The target is a bacterial DUF7718 domain-containing protein, or possibly one domain of it.

Target sequence: MRKKKRKQKSRVNSDKRLTQYNLSTNNRITYVYEHLPNKNTTEIICVSLDIKIIDDWVTIIYYDSHHSGILHRHTRIAYNDDADIVDYDRVKRKGTWNKLLHWAIEDIKNNYLWYKRKFLRLNKPLLKDIEVEEY

Starting binder sequence: SEEIEDEADDLMQELLEKFQKLIKITKGGKYAKIVKKLYKQFKKLMAKSMDIEADEDEPDADEELEKIAKKLKKILDIVKDLLKKVKQ

A model of the two together, with the target as the first chain:
Amino acid sequence: MRKKKRKQKSRVNSDKRLTQYNLSTNNRITYVYEHLPNKNTTEIICVSLDIKIIDDWVTIIYYDSHHSGILHRHTRIAYNDDADIVDYDRVKRKGTWNKLLHWAIEDIKNNYLWYKRKFLRLNKPLLKDIEVEEY
Amino acid sequence: SEEIEDEADDLMQELLEKFQKLIKITKGGKYAKIVKKLYKQFKKLMAKSMDIEADEDEPDADEELEKIAKKLKKILDIVKDLLKKVKQ
């Protein structure tokens, strides 16, 4: 005869990994993901591209799945505002979270100048005379 | 094509600048809700334009960008009219 058990909350043990490095002098990638012991990536918290504007690192693109369970990309609209646009269409990919993490990292590593140039083009009036180095 | 992409980018650049001014001026006023709705429409069009521009080899890319540019022009006209109203 089965014992009736009350539902217990248990803490899932996971390890958060953070990696950050410069793609070039003024451009860097950051990624944060959850990893269970002896397991692959279980969740993508953030994979971001930051560009340096004056003395600040500004995130212009980031990928996450943390809140939705679906990998999606956020694109910053304005230099001086945290508002973004969310895009699922370019990131609807099949695979494990580890494969999706790798894909997001490679997308940024391979395409960051295109993302940066588009951002700076659209923000030219807001940036006015601020010099932003490409590399 | 590069020509229609540049047109869409120019429209988005101008709209981004004008929305920055318009949102600040209309904050807390009677136009605040309309400006918020227009900005939301602009963000959706911006996202679509950037997706199309990233894959410019798609066969319908120019036609879709032209449709987006027409919608951006309509929003720009409304934003210009609102800026005139709130500055005078």
């Amino acid at each position: 005869m089965r014992k009736k058990k009350r539902k217990q909350k248990s803490r899932v043990n996971s390890d958060k990994r953070l990696t950050q490095y410069n793609l070039s002098t003024n451009n860097r990638i950051t990624y944060v993901y959850e990893h269970l012991p002896n397991k692959n990536t279980t969740e993508i918290i953030c994979v971001s591209l930051d560009i340096k504007i004056i003395d600040d690192w500004v995130t212009i693109i980031y990928y996450d799945s943390h809140h939705s369970g679906i990998l999606h990309r956020h694109t910053r609209i304005a230099y001086n505002d945290d508002a973004d646009i969310v895009d699922y269409d370019r990131v609807k990919r099949k695979g494990t979270w580890n494969k999706l993490l790798h894909w997001a990292i490679e997308d940024i590593k391979n395409n960051y100048l295109w993302y940066k140039r588009k951002f700076l083009r659209l923000n030219k009036p807001l940036l006015k005379d601020i010099e932003v180095e490409e590399y | 094509s590069e020509e229609i992409e540049d047109e869409a980018d120019d429209l988005m650049q101008e709209l981004l600048e004008k929305f920055q001014k318009l949102i600040k001026i209309t904050k807390g006023g009677k136009y605040a809700k309309i400006v918020k709705k227009l900005y939301k429409q602009f963000k959706k069009l911006m996202a679509k334009s950037m997706d199309i521009e990233a894959d410019e080899d798609e066969p319908d890319a120019d036609e879709e960008l032209e449709k987006i540019a027409k919608k951006l022009k309509k929003i720009l006209d409304i934003v210009k009219d609102l800026l005139k109203k709130v500055k005078q």

All structures and outcomes here are computed from a structural model, and remain unverified by measurement.

## Step 1: A47L

A47L, in the binder's second helix, is predicted to be beneficial. The alanine makes no lasting contact with the target, whereas leucine packs against the target's T75 and I77. The longer nonpolar side chain probably covers surface that a methyl group cannot reach. This variant becomes the current lead.

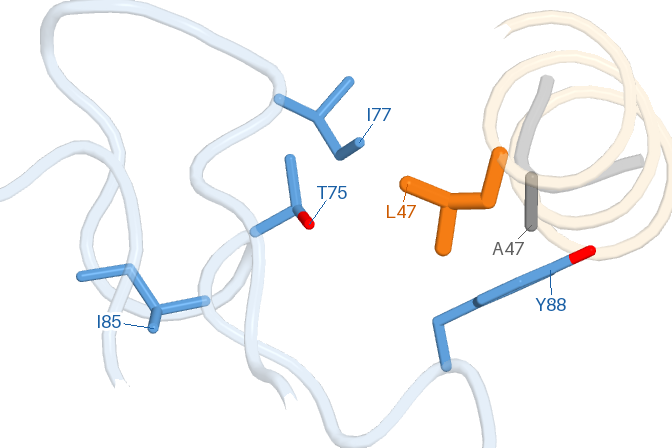
A47L beside target T75, I77, I85 and Y88, with the old side chain in gray, the new one in orange and target residues in blue. The close-ups each come from a single predicted structure, whose polar contacts are dashed; the text counts only contacts that most of the models share.

## Step 2: Y39R and M50T

Y39R and M50T, both in helix 2, are predicted to be strongly deleterious. In the current lead, Y39 grazes the target's I77 and A78, and M50 rests against its T75 and K118. The variant has no reliable binding geometry, so its contacts are unknown. A short threonine may lose methionine's reach, but the new arginine could also be responsible. Neither is kept.

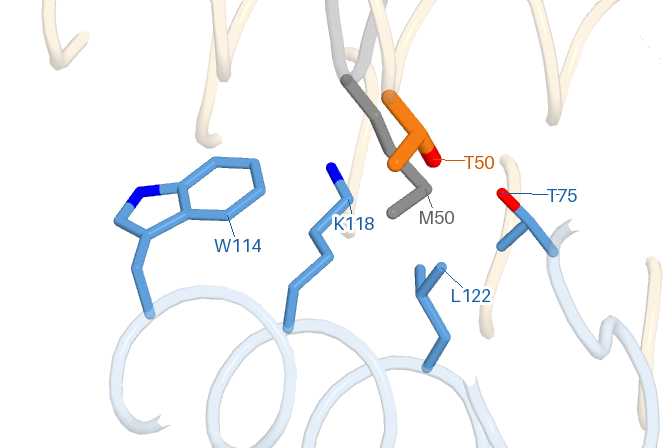
M50T with target T75, W114, K118 and L122.

## Step 3: A54D

A54D is expected to hurt badly and is dropped. The alanine, in helix 2, packs against the target's W114, and with aspartate the model cannot place the binder with confidence. Burying a carboxylate beside an aromatic ring may cost too much hydration in this setting.

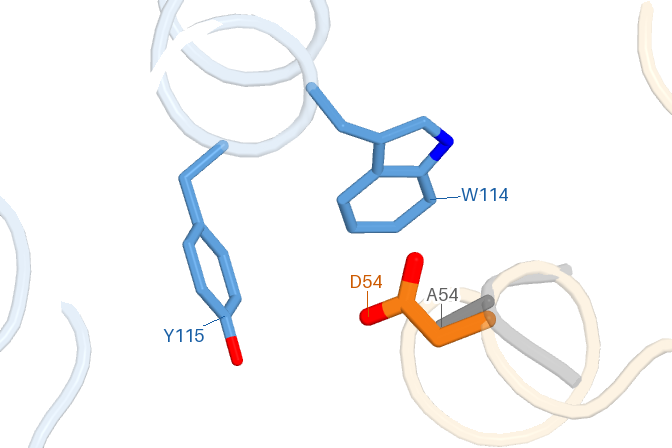
A54D, laid onto the earlier design's pose, with target W114 and Y115.

## Step 4: S1E, E17K and K48R

The predicted effect of S1E, E17K and K48R is strongly negative, and no dependable pose remains. Of the original residues, only E17 in helix 1 steadily touches the target, at P125. Its charge reversal is a plausible suspect, since it brings a lysine near a target helix already rich in basic residues, but the mutations cannot be separated. The current lead stands.

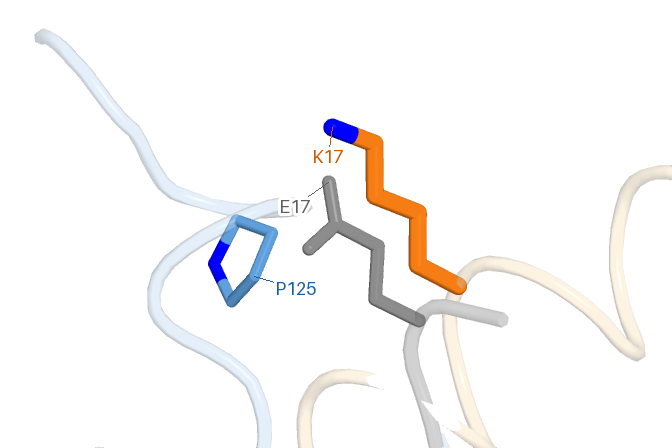
E17K with target P125.

## Step 5: D9L, L47I and A54D

Together, D9L, L47I and A54D are predicted to be deleterious. Leucine at position 9, in helix 1, still lies against the target's R121 but cannot form aspartate's salt bridge with K118. The binder's D10 also loses its bridge to R121.

In helix 2, I47 only brushes the target's I77 and D87, where leucine sat against T75 and I77, while D54 retains contact with W114. Lost charge pairing and looser packing could both contribute. None of these mutations is adopted.

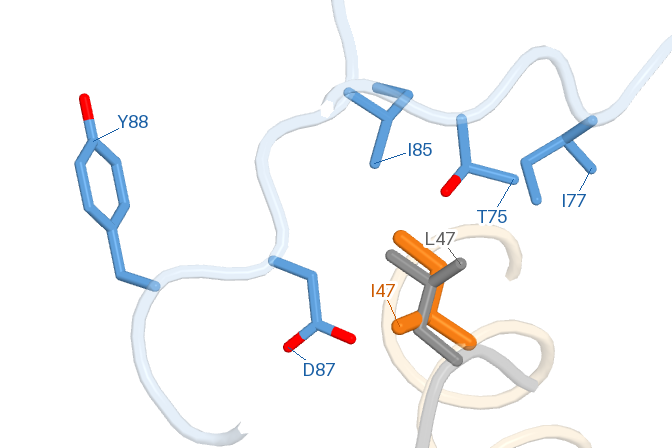
L47I with target T75, I77, I85, D87 and Y88.

## Step 6: D10I, Q13N and Q20A

D10I, Q13N and Q20A, all in helix 1, are expected to hurt. Isoleucine gives up D10's salt bridge with the target's R121, and alanine barely reaches the L126 that Q20 rested on. Like Q13, N13 hydrogen-bonds to the backbone of the target's R121, and it adds a bond to L122. New polar contacts from the binder's Y39 and K43 to the target's D81 apparently fail to compensate, and the variant is discarded.

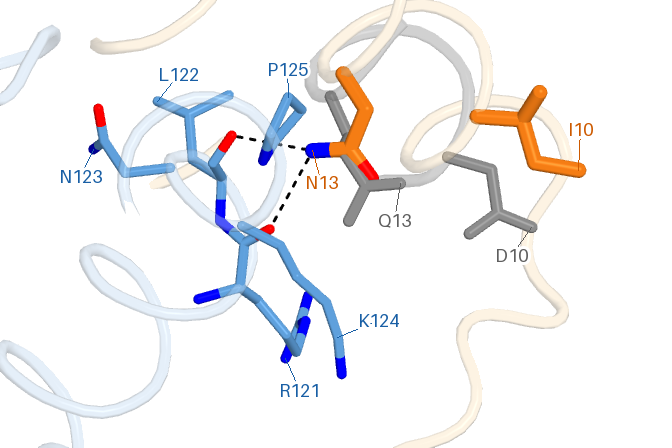
Q13N and D10I with target R121, L122, N123, K124 and P125.

## Step 7: Y39F and L47F

Y39F with L47F is predicted to be highly deleterious. F39 loses the tyrosine's light touch on the target's I77 and A78. F47 leaves the target's T75 and I77 and lies against the acidic D87, a poorer partner for a nonpolar ring. Phenylalanine may be the wrong shape here, though the missing hydroxyl at position 39 could matter too. The current lead is unchanged.

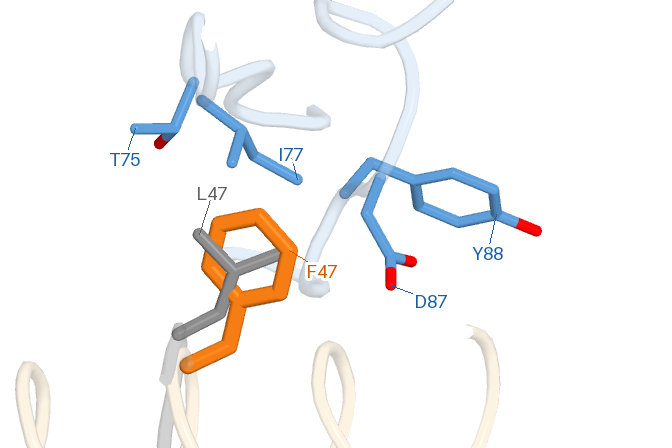
L47F with target T75, I77, D87 and Y88.

## Step 8: Q20R, M46I and M50D

Q20R, M46I and M50D have a large negative predicted effect and leave the binder's placement uncertain. Each alters a packing residue: Q20 meets the target's L126, M46 its I77 and L122, and M50 its T75 and K118. Charges at positions 20 and 50, or a shorter, branched side chain at 46, could each disturb that packing. All are rejected.

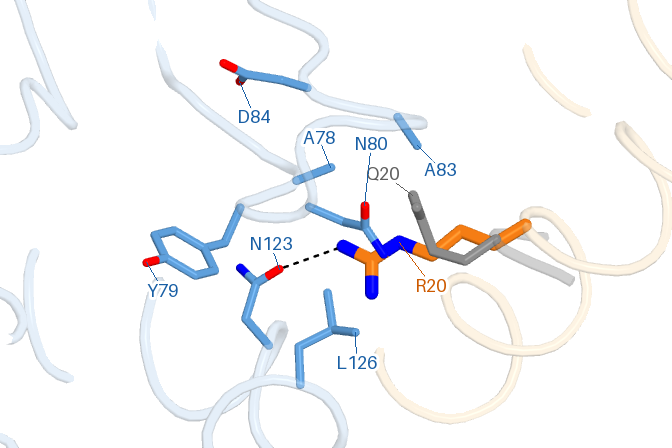
Q20R with target A78, Y79, N80, A83, D84, N123 and L126.

## Step 9: D6E, Q20M and L47A

The combination of D6E, Q20M and L47A is predicted to be neutral. In helix 1, E6 preserves the salt bridge with the target's R121, and M20 takes over the contact with L126. A47 only skims the target's I77, V86 and Y88. Since leucine was preferable to alanine in step 1, one or both of the other mutations may be offsetting its loss. The current lead stays.

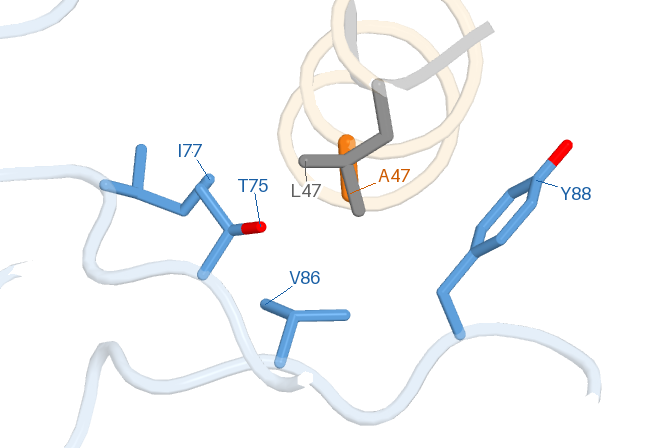
L47A with target T75, I77, V86 and Y88.

## Step 10: D6E, D9L and L47I

D6E, D9L and L47I are expected to hurt and are not carried forward. E6 still pairs with the target's R121, but the bridges from binder position 9 to K118 and from D10 to R121 disappear. I47 holds on to the target's T75 while trading I77 for I85 and D87. The resemblance to step 5 points toward D9L, L47I or both.

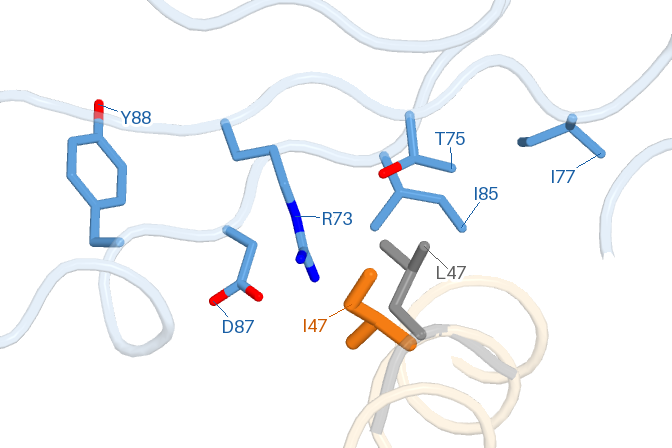
L47I with target R73, T75, I77, I85, D87 and Y88.

## Step 11: L16F

On its own, L16F is predicted to be severely deleterious. The leucine, in helix 1, nestles against the target's N123 and L126, and the phenylalanine variant yields no trustworthy pose. Both side chains are hydrophobic, so the likely problem is steric, with too little room for a rigid ring. Leucine is retained.

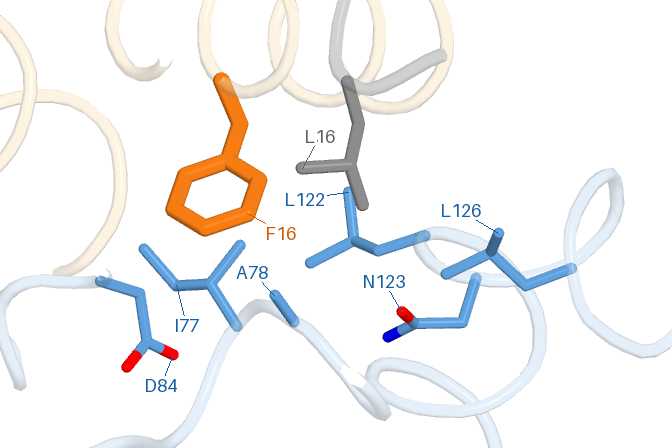
L16F with target I77, A78, D84, L122, N123 and L126.

## Step 12: L47V

The predicted effect of L47V is negative. Valine lies against the target's I85 and D87 instead of T75 and I77. Like isoleucine, it branches next to the backbone, and it is shorter than leucine. This single mutation suggests that the site depends on leucine's reach and shape as well as its hydrophobicity. L47 stays.

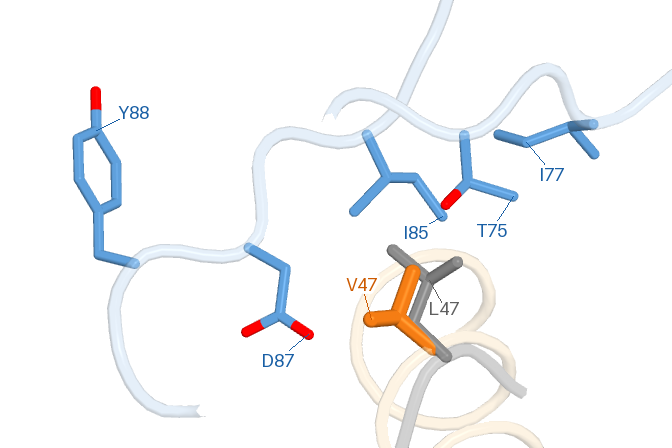
L47V with target T75, I77, I85, D87 and Y88.

## Step 13: Q20K

Q20K is expected to hurt greatly and is set aside. Glutamine packs against the target's L126, while lysine leaves the binding geometry unresolved. Along with the arginine variant in step 8, this suggests that a positive charge is poorly accommodated beside that leucine, even with the target's D84 nearby.

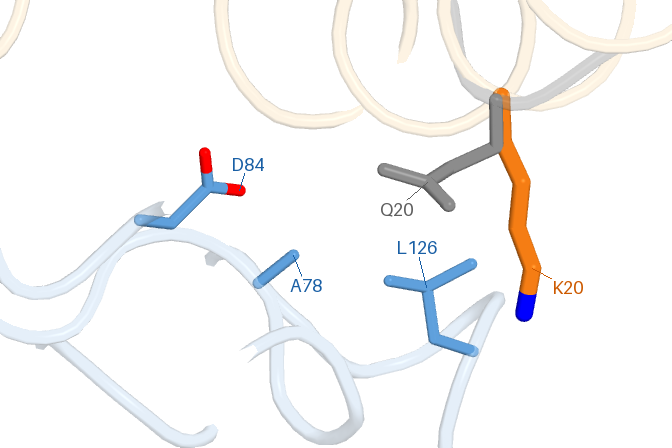
Q20K, laid onto the earlier design's pose, with target A78, D84 and L126.

## Step 14: Q13P and Q20M

Q13P with Q20M is predicted to be beneficial. Proline gives up the hydrogen bond to the backbone of the target's R121 and sets its ring against R121, L122 and P125. M20 offers L126 a nonpolar partner. The binder's L16 replaces M12 against the target's L122, and M50 shifts from T75 to W114.

Proline usually strains a helix, but better hydrophobic packing may outweigh that cost. The credit cannot be divided, and both mutations enter the current lead.

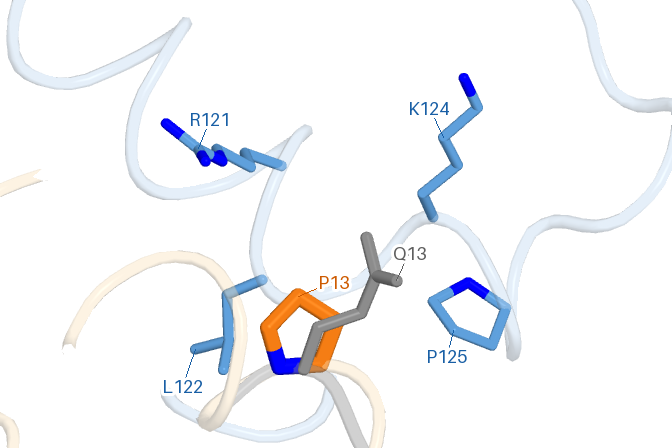
Q13P with target R121, L122, K124 and P125.

## Step 15: K44Y, M50W and A54D

K44Y, M50W and A54D, all in helix 2, are expected to help. K44 had no stable contact, whereas Y44 packs against the target's Y88, as the binder's K48 now does too. W50 keeps methionine's contact with the target's K118 and exchanges W114 for L122. D54 rests against W114, which alanine only grazed in the current lead.

The aromatic rings plausibly bury more surface. A54D was strongly unfavorable alone in step 3, so its effect either depends on its surroundings or is outweighed here. The whole set passes into the current lead.

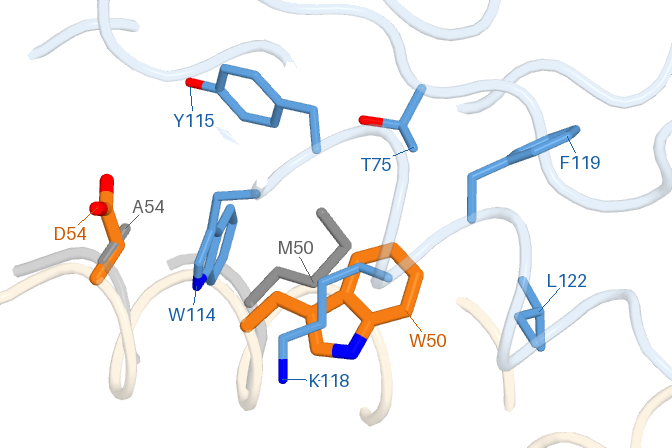
M50W and A54D with target T75, W114, Y115, K118, F119 and L122.

## Step 16: I25L and D77A

I25L in the binder's helix 1 and D77A in its helix 3 are predicted to be neutral. Neither position engages the target before or after mutation, which fits the outcome, although the binder's K48 slips off the target's Y88. The mutations are not kept.

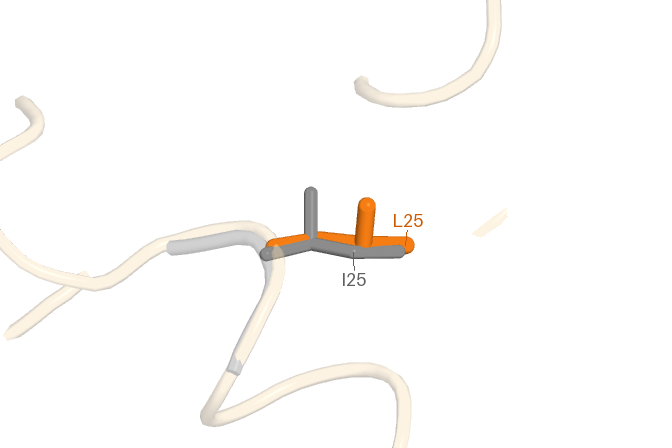
I25L, with no target residue close enough to be drawn.

## Step 17: D9L, M46V and E53V

D9L, M46V and E53V are expected to make little net difference. L9 forfeits the salt bridges with the target's K118 and R121, and V46 scarcely reaches I77 and L122. V53, in helix 2, swaps a bridge to K118 for packing against W114.

Meanwhile the binder's L16 gains contact with the target's I77, M20 meets A78, and D54 hydrogen-bonds to W114. These gains may balance the losses. The current lead remains in place.

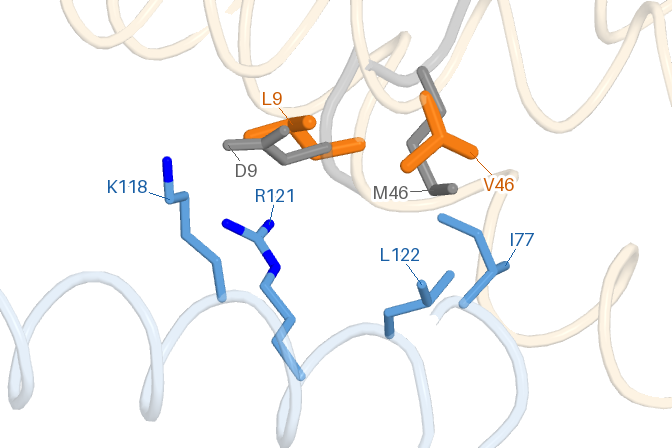
D9L and M46V with target I77, K118, R121 and L122.

## Step 18: D9L and T26S

The predicted effect of D9L with T26S is sharply negative. Position 26, in helix 1, has no regular target contact with either residue. L9 leans on the target's R121 without pairing with it or K118, and the binder's D6 loses its bridge to R121 as well. The weakened charge network is the likelier cause, though serine could also affect the fold. The variant is dropped.

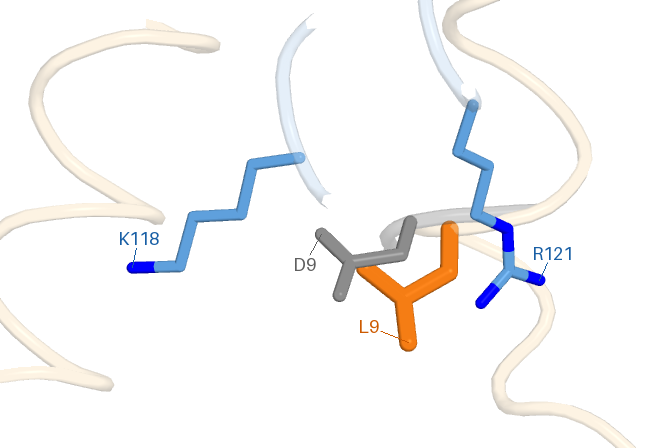
D9L with target K118 and R121.

## Step 19: D9L and E17K

D9L with E17K is also predicted to be strongly deleterious. Binder positions 6 and 9 again lose their salt bridges, and K48 leaves the target's Y88. K17 still touches the target's P125, as glutamate did. Both mutations make helix 1 less negative, which probably suits the target's basic K118 and R121 poorly. Neither is adopted.

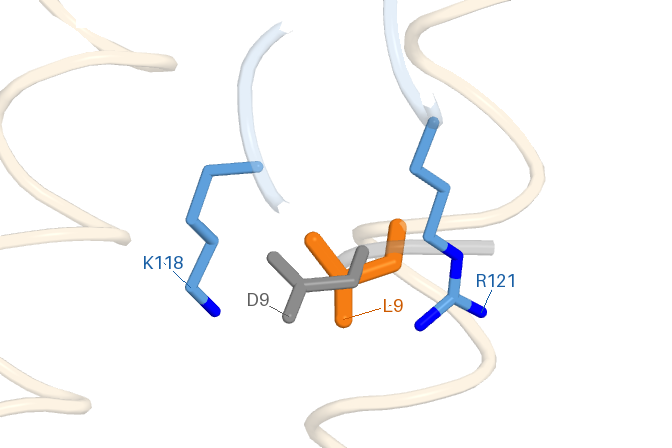
D9L with target K118 and R121.

## The final design

The best design comes from step 15 and carries Q13P, Q20M, K44Y, A47L, M50W and A54D. It is predicted to be far better than the starting binder, with a confidently modelled interface.

Final sequence: SEEIEDEADDLMPELLEKFMKLIKITKGGKYAKIVKKLYKQFKYLMLKSWDIEDDEDEPDADEELEKIAKKLKKILDIVKDLLKKVKQ

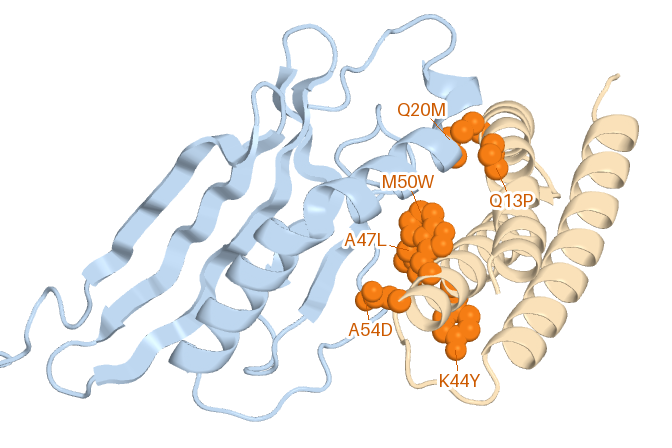
The final complex, with the target in pale blue, the binder in pale orange and the side chains that differ from the start as orange spheres.

## What the predictions favor

The predictions favor acidic residues facing the target's K118 and R121, supplied by the binder's D6, D9, D10 and E53. Variants with leucine at position 9 never improve on the lead, though one breaks even. Further along helix 1, they favor nonpolar packing by P13, L16 and M20 against the target's L122, P125 and L126.

In helix 2, the best-supported choice is leucine at 47, which finally meets the target's T75, V86 and Y88. M46 covers the target's I77 and L122, and the binder's Y39 and K43 make polar contacts with D84. Aromatic Y44 against the target's Y88 and W50 against K118 and L122 are favored as part of a set with D54.

On the evidence of single mutations, the model disfavors phenylalanine at 16, lysine at 20, valine at 47, and aspartate at 54 without the accompanying changes. Combined mutations add more tentative warnings against lysine at 17, arginine at 20, isoleucine or phenylalanine at 47, and small polar or acidic residues at 50.